The target is the gliding motility-associated lipoprotein GldH from Reichenbachiella.

Target sequence: MKNIVRALIPFVLLTLCTGFRSDDRLKFYWGEREIVYTSGVSLTEINQPNNANKLRFVIREDLIQEIDPQNTQIEIDLVRGRSSVYNYRFSNIQSHTTLKIEKIYSSLRMGDTILIQFKGVEGVLPQIIGIKIKD

Starting nanobody, numbered sequentially along the chain: QVQLVETGGGLVQPGGSLKLSCAASGSISSFNFIGWYRQAPGKQRELVATMLPNGFTKSEDSVKGRFTISRDNAKNTVYLQMNSLKPEDTAVYYCNAKTRTGSGRNYWGQGTQVTVSS

Here is the predicted structure of the unmutated complex.
Amino acid sequence: MKNIVRALIPFVLLTLCTGFRSDDRLKFYWGEREIVYTSGVSLTEINQPNNANKLRFVIREDLIQEIDPQNTQIEIDLVRGRSSVYNYRFSNIQSHTTLKIEKIYSSLRMGDTILIQFKGVEGVLPQIIGIKIKD
Amino acid sequence: QVQLVETGGGLVQPGGSLKLSCAASGSISSFNFIGWYRQAPGKQRELVATMLPNGFTKSEDSVKGRFTISRDNAKNTVYLQMNSLKPEDTAVYYCNAKTRTGSGRNYWGQGTQVTVSS
């Protein structure tokens, strides 16, 4: 069970006054690792997971009908320094979406950021999530 | 403990320019992800531009080529340069920043109004 709060961030029934609350509208996984994110800009710094050539998104069931998949897009940048070294766009966000990112995964270096943007989802899903590979 | 304050909004004619400022009460060098959002009347808040700590910036498609995010660490300030403004850019603009990954807090300013009207 959640204790307090102050650390972790799944939530079913949360009313505590803490600055840690995670967003549960979408479950986001890199390989087997769940990526915790917040509303607004969100950057999570992690070590590169093993066997993590896939991103998975699971949209909270009650939000699926608020999304028109044909008007949605996921854009992914592999950011290195001041440049995007890879940019991919995927359309038609579904309630369970798996994206193969083999080229990004095989190219990762410490300090890179995977920047993930969700388009066509304003008011329903988070708009941007960053994952920085620890130095 | 950190406050973000947006300034520079106002009334401007279509085709005009504005530069928004977001001043931080703490050191902005500790922010590792920065964004500008906007919310028009009756609409959801939407991302406009973002900046990563290494200087990578990205403006969203609706404002690409017109809006540029930048920062001045010595002044603890983030900027949004807005050119070629259109009536559909009318909104309250918010800056948003996250300190340190993992343990940092996500901060929002109170917003500044931009109105583009002839």
């Amino acid at each position: 069970m959640k204790n307090i709060v102050r650390a972790l961030i799944p939530f079913v029934l949360l009313t505590l006054c803490t600055g840690f609350r995670s967003d549960d509208r979408l479950k986001f996984y890199w390989g087997e690792r769940e990526i915790v994110y917040t509303s607004g800009v969100s950057l999570t710094e992690i070590n590169q997971p093993n066997n993590a050539n896939k991103l998975r998104f699971v949209i909270r069931e009650d939000l699926i009908q608020e999304i028109d998949p044909q008007n949605t897009q996921i854009e992914i940048d592999l950011v290195r320094g001041r440049s995007s070294v890879y940019n991919y766009r995927f359309s038609n966000i579904q309630s369970h979406t798996t994206l193969k990112i083999e080229k990004i995964y095989s190219s990762l270096r410490m300090g890179d950021t995977i920047l993930i943007q969700f388009k066509g989802v304003e008011g329903v899903l988070p708009q941007i999530i960053g994952i920085k590979i620890k130095d | 403990q950190v406050q973000l304050v947006e300034t520079g909004g106002g009334l401007v004619q279509p085709g005009g320019s504005l530069k928004l400022s977001c001043a931080a009460s703490g050191s902005i060098s500790s922010f590792n992800f920065i964004g500008w959002y906007r919310q028009a009347p009756g609409k959801q808040r939407e991302l406009v531009a973002t900046m990563l700590p290494n200087g990578f910036t990205k403006s969203e498609d609706s404002v690409k080529g017109r809006f540029t995010i930048s920062r001045d660490n010595a002044k603890n300030t983030v900027y949004l340069q807005m050119n070629s403004l259109k009536p559909e850019d009318t909104a309250v603009y918010y800056c948003n920043a996250k300190t340190r990954t993992g343990s940092g807090r996500n901060y929002w300013g109170q917003g500044t109004q931009v109105t583009v009207s002839s």

All structures and binding changes described here are computational predictions, not experimental observations.

The first variant is N54→T+F56→Y, in the binder's CDR2. N54 rests against target G81, and F56 covers target V79, R82, S83, S84 and L115. In the model, the pair seems to enhance affinity, and it becomes the incumbent. T54 adds a hydrogen bond to the G81 backbone, Y56 keeps the ring's contacts except L115, and binder K58 and E60 gain hydrogen bonds to target Q117. The new bonds probably help, but neither substitution can be credited alone.

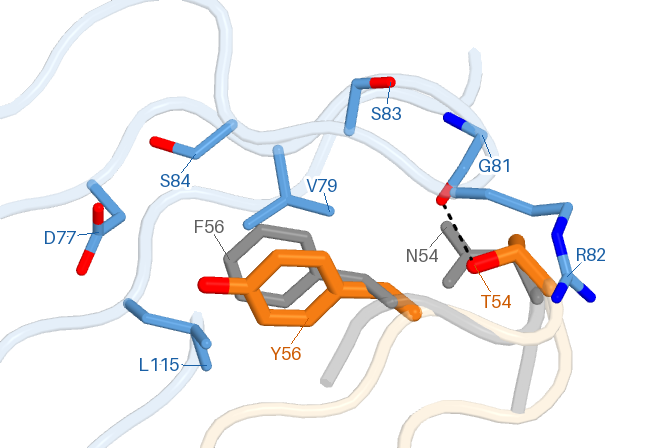
N54→T+F56→Y near target V79, G81 and R82, with old side chains gray, new ones orange and target residues blue. These views use one predicted model apiece and draw its polar contacts as dashes; only those that persist from model to model count as bonds in the text.

G35→L+Y56→H alters a CDR1 glycine that grazes target V41, along with the ring covering target V79 and R82 to S84. Compared with the incumbent, it produces much looser predicted binding. L35 presses on V41 and H56 bonds to the R82 backbone, but the binder shifts, and its framework loses contacts with target E122, G123 and Q127. Either leucine's bulk or the smaller, more polar ring could be responsible.

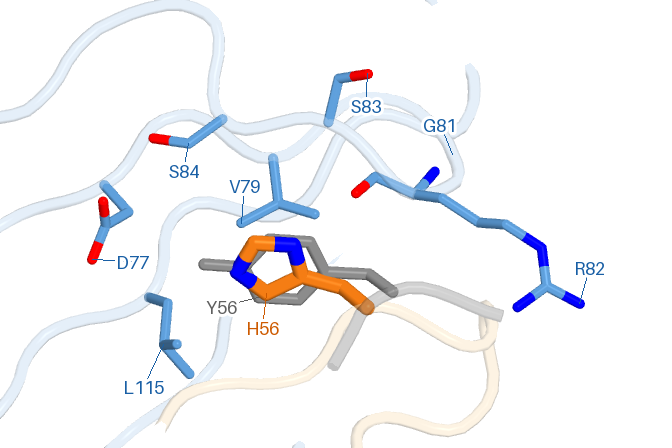
Y56→H beside target V79, R82 and S84.

R100→L replaces a CDR3 arginine that has no lasting contact with the target. In predicted binding, it makes the binder inferior to the incumbent. L100 reaches target L43 and E45, but binder F33 loses target S42, and the hydrogen bonds from binder K58 and N96 to target Q117 and V41 disappear. The added contact apparently costs more than it returns.

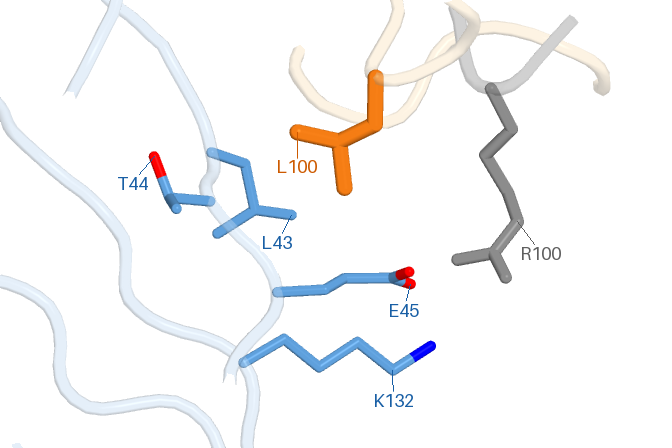
R100→L with target L43, T44 and E45.

Variant Y56→V puts a short, branched side chain in place of the ring lying over target V79 and R82 to S84. It is predicted to be strongly affinity-lowering. The model cannot place this binder reliably, so no new contacts can be read. Valine may simply be too small to span the patch.

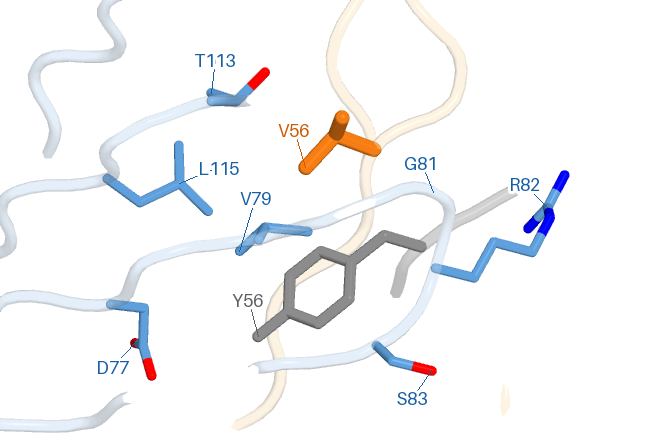
Y56→V with target V79, R82 and S83.

G55→D+Y56→F+N96→W changes the same ring, the adjacent glycine that brushes target R82, and a CDR3 asparagine that hydrogen-bonds to the backbone of target V41. Together they seem to diminish modelled affinity. D55 meets R82 and F56 extends to target D77 and L115, but W96 touches V41 without the hydrogen bond. The binder moves, losing framework contacts at target E122, G123 and Q127. A bulky indole replacing a backbone partner is a plausible cause, though not an isolated one.

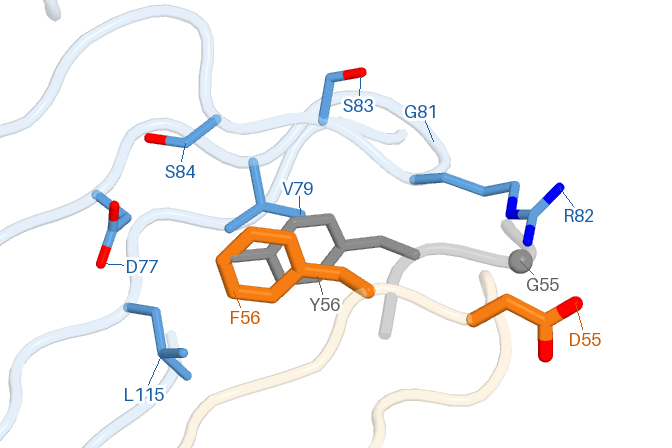
G55→D and Y56→F near target D77, V79, R82 and L115.

T54→Y exchanges the CDR2 threonine that touches target G81 and bonds to its backbone. Relative to the incumbent, it produces far looser computed binding. The tyrosine only skims target G81, R82 and K132, and the hydrogen bond is gone. This loop appears to suit a short polar group that can approach its backbone closely.

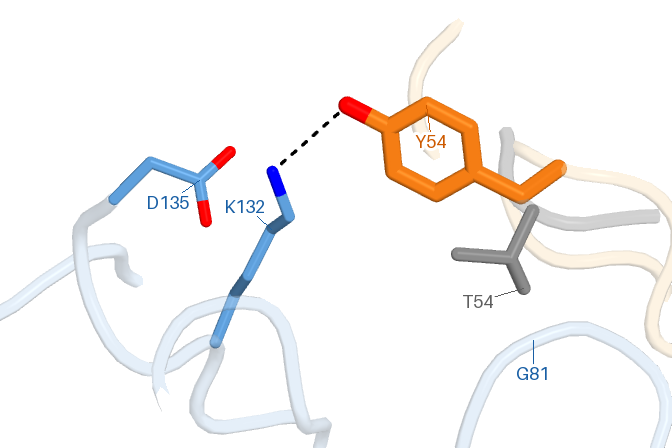
T54→Y with target G81 and K132.

G35→T returns to the CDR1 glycine just within reach of target V41. It is expected to leave the binder on par with the incumbent, which stays. T35 settles against V41 and binder F33 gains target I129 and G130, while binder K58 and E60 lose their bonds to target Q117. A small side chain seems to fit, with gains and losses roughly cancelling.

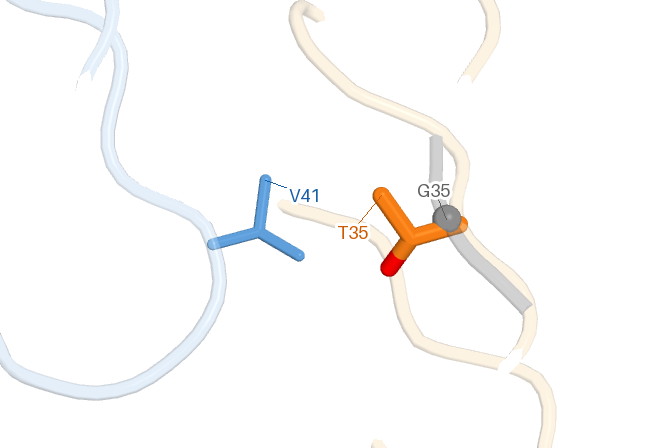
G35→T beside target V41.

Variant T50→S+Y56→F+R100→S trims a CDR2 threonine touching target I128, removes the hydroxyl from the ring over target V79, and shortens the unengaged CDR3 arginine. It is predicted to be roughly affinity-preserving and is not adopted. S50 loses I128 and S100 stays free, while F56 retains the ring's contacts despite a shift in pose. This suggests that the ring at 56 matters more than its hydroxyl.

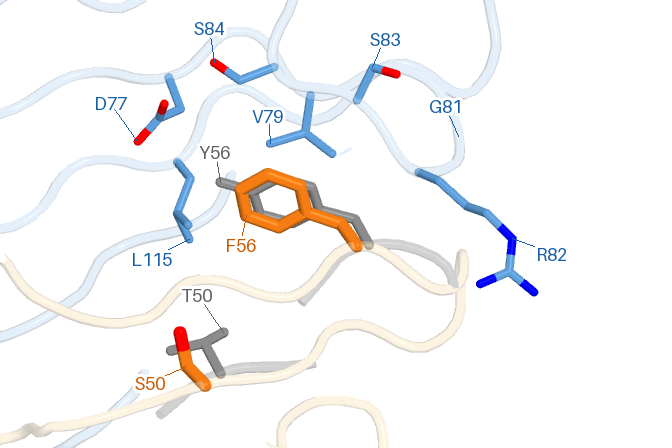
T50→S and Y56→F with target V79, R82, S83 and S84.

G55→L+K98→V replaces the CDR2 glycine near target R82 and a CDR3 lysine lying against target S42. The pair seems to diminish predicted affinity sharply. L55 contacts R82 and V98 meets target V41 instead of S42, while binder N96 loses its hold on V41 and K58 its bond to target Q117. These losses may explain the result, but either substitution could have caused them.

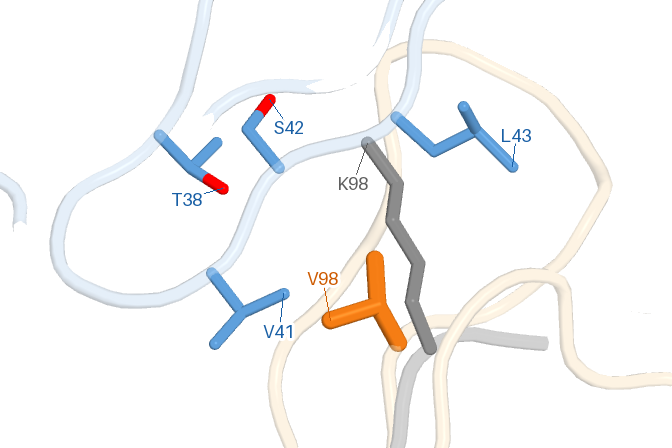
K98→V near target V41, S42 and L43.

G104→E adds an acidic side chain at a CDR3 position with no persistent target contact. Compared with the incumbent, it produces tighter predicted binding and is carried forward alongside T54 and Y56. E104 makes only glancing contact with target T38, and binder K58 loses its bond to target Q117, so the contacts do not explain the gain.

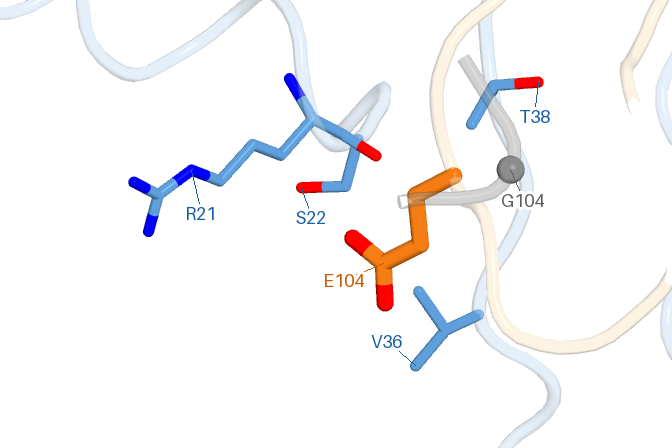
G104→E near target V36 and T38, with the old binder laid onto the new pose.

T99→R lengthens another CDR3 residue that does not engage the target. By prediction, it makes the binder inferior to the new incumbent. R99 finds no partner either, and neighbouring K98 loses target S42. An indirect effect on the shape of the loop is possible.

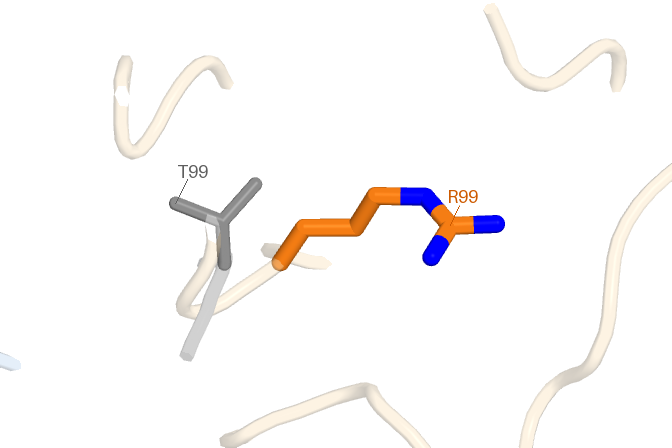
T99→R, with no target residue close enough to be drawn.

Variant F33→Y adds a hydroxyl to the CDR1 ring seated among target V41, S42, L43, L115 and I128. It is computed to be strongly affinity-lowering. Y33 keeps only V41, the pose changes, and binder Y37, Q44 and T50 lose contacts too. This largely nonpolar site probably offers little room or compensation for a buried hydroxyl.

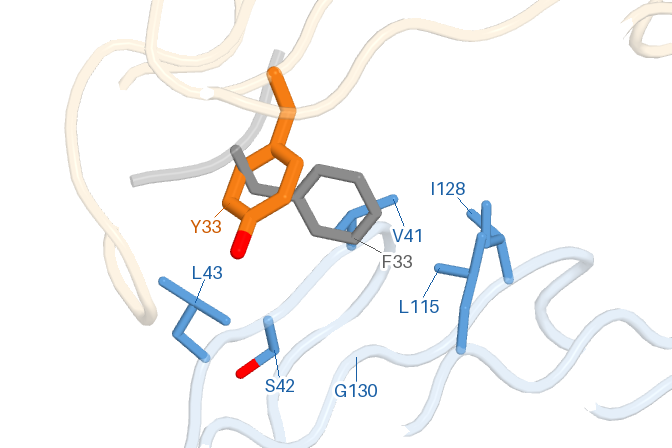
F33→Y among target V41, L43, L115 and I128.

F33→Y+P53→D+R100→L combines that ring substitution with changes at CDR2 and CDR3 positions that lack stable contacts. The combination seems to diminish modelled affinity. In a shifted pose, Y33 touches target V41, L43 and I128, D53 forms a salt bridge with target K132, and L100 reaches L43. The penalty is smaller than for F33→Y alone, so one or both companions may partly compensate.

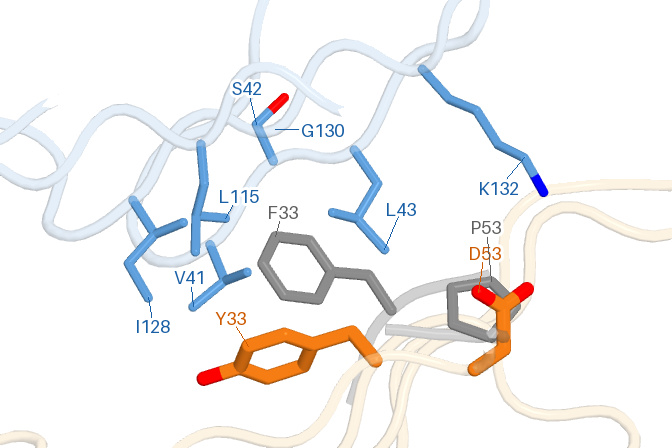
F33→Y and P53→D with target V41, L43, I128 and K132.

P53→D+K98→I+T101→K changes the free CDR2 proline, the CDR3 lysine now lying along target S42 and L43, and a CDR3 threonine with no partner. Against the incumbent, it produces tighter predicted binding, and all three substitutions are kept. D53 pairs with target K132, I98 spans target V41 to L43, and K101 remains free. Binder K58 regains its bond to target Q117, although D61 loses its salt bridges to target R89 and K119. The new charge pair and wider nonpolar contact are likely contributors, but their shares cannot be separated.

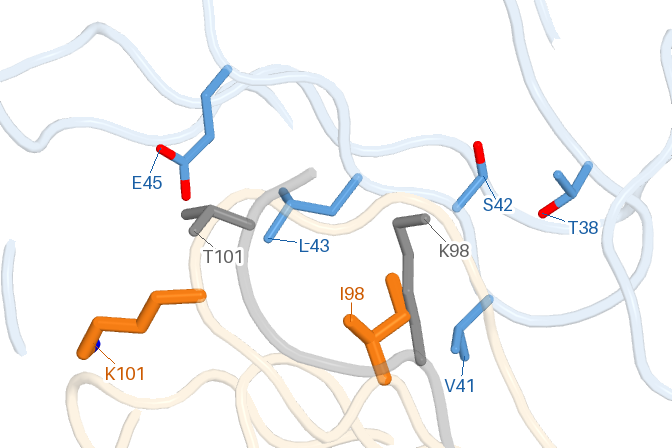
K98→I and T101→K with target V41, S42, L43 and E45.

T99→R+R105→Y alters two CDR3 residues, neither in regular contact with the target. In predicted binding, it makes the binder far inferior to the incumbent. Neither new side chain engages. Binder D61 recovers its salt bridges, but F33 loses target S42 and L43, and Y37 loses target G40. As with T99→R alone, the harm appears indirect.

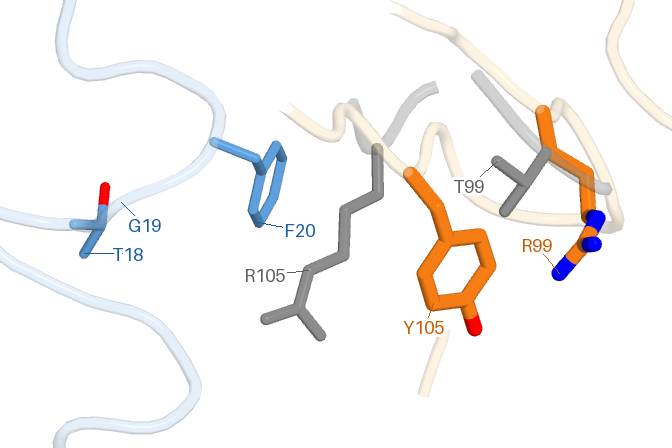
T99→R+R105→Y with target T18, G19 and F20.

The best design overall carries P53→D+N54→T+F56→Y+K98→I+T101→K+G104→E. It is predicted to bind far better than the starting nanobody, and its interface is modelled with confidence.

Final sequence: QVQLVETGGGLVQPGGSLKLSCAASGSISSFNFIGWYRQAPGKQRELVATMLDTGYTKSEDSVKGRFTISRDNAKNTVYLQMNSLKPEDTAVYYCNAITRKGSERNYWGQGTQVTVSS

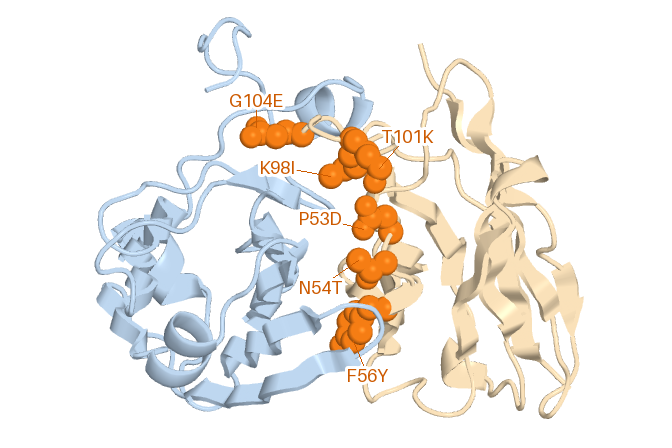
The final complex, with the target pale blue, the binder pale orange and side chains that differ from the start as orange spheres.

The predictions favor a binder that covers the target's nonpolar strand surface with phenylalanine at 33, against V41, L43, L115 and I128, and with tyrosine or phenylalanine at 56, over V79 and R82 to S84. They also favor a short hydrogen-bonding residue at 54 for the backbone of target G81. Aspartate at 53, facing target K132, and isoleucine at 98, along target V41 to L43, are supported as a set with K101. Glutamate at 104 helps for reasons that remain unclear.

Around these positions, the favored design keeps hydrogen bonds from binder Y37, N96 and N106 to the backbone of target V41, and from the backbone of binder R45 and L47 to target Q127. Binder K58 pairs with target E75 and D77, and binder E60 with target K119. The predictions disfavor tyrosine at 33 or 54, valine at 56, arginine at 99 and leucine at 100. Bulky residues at 35, 55 and 96 are suspect, though tried only in combinations. A new contact seldom pays when it displaces the ones already holding the binder in place.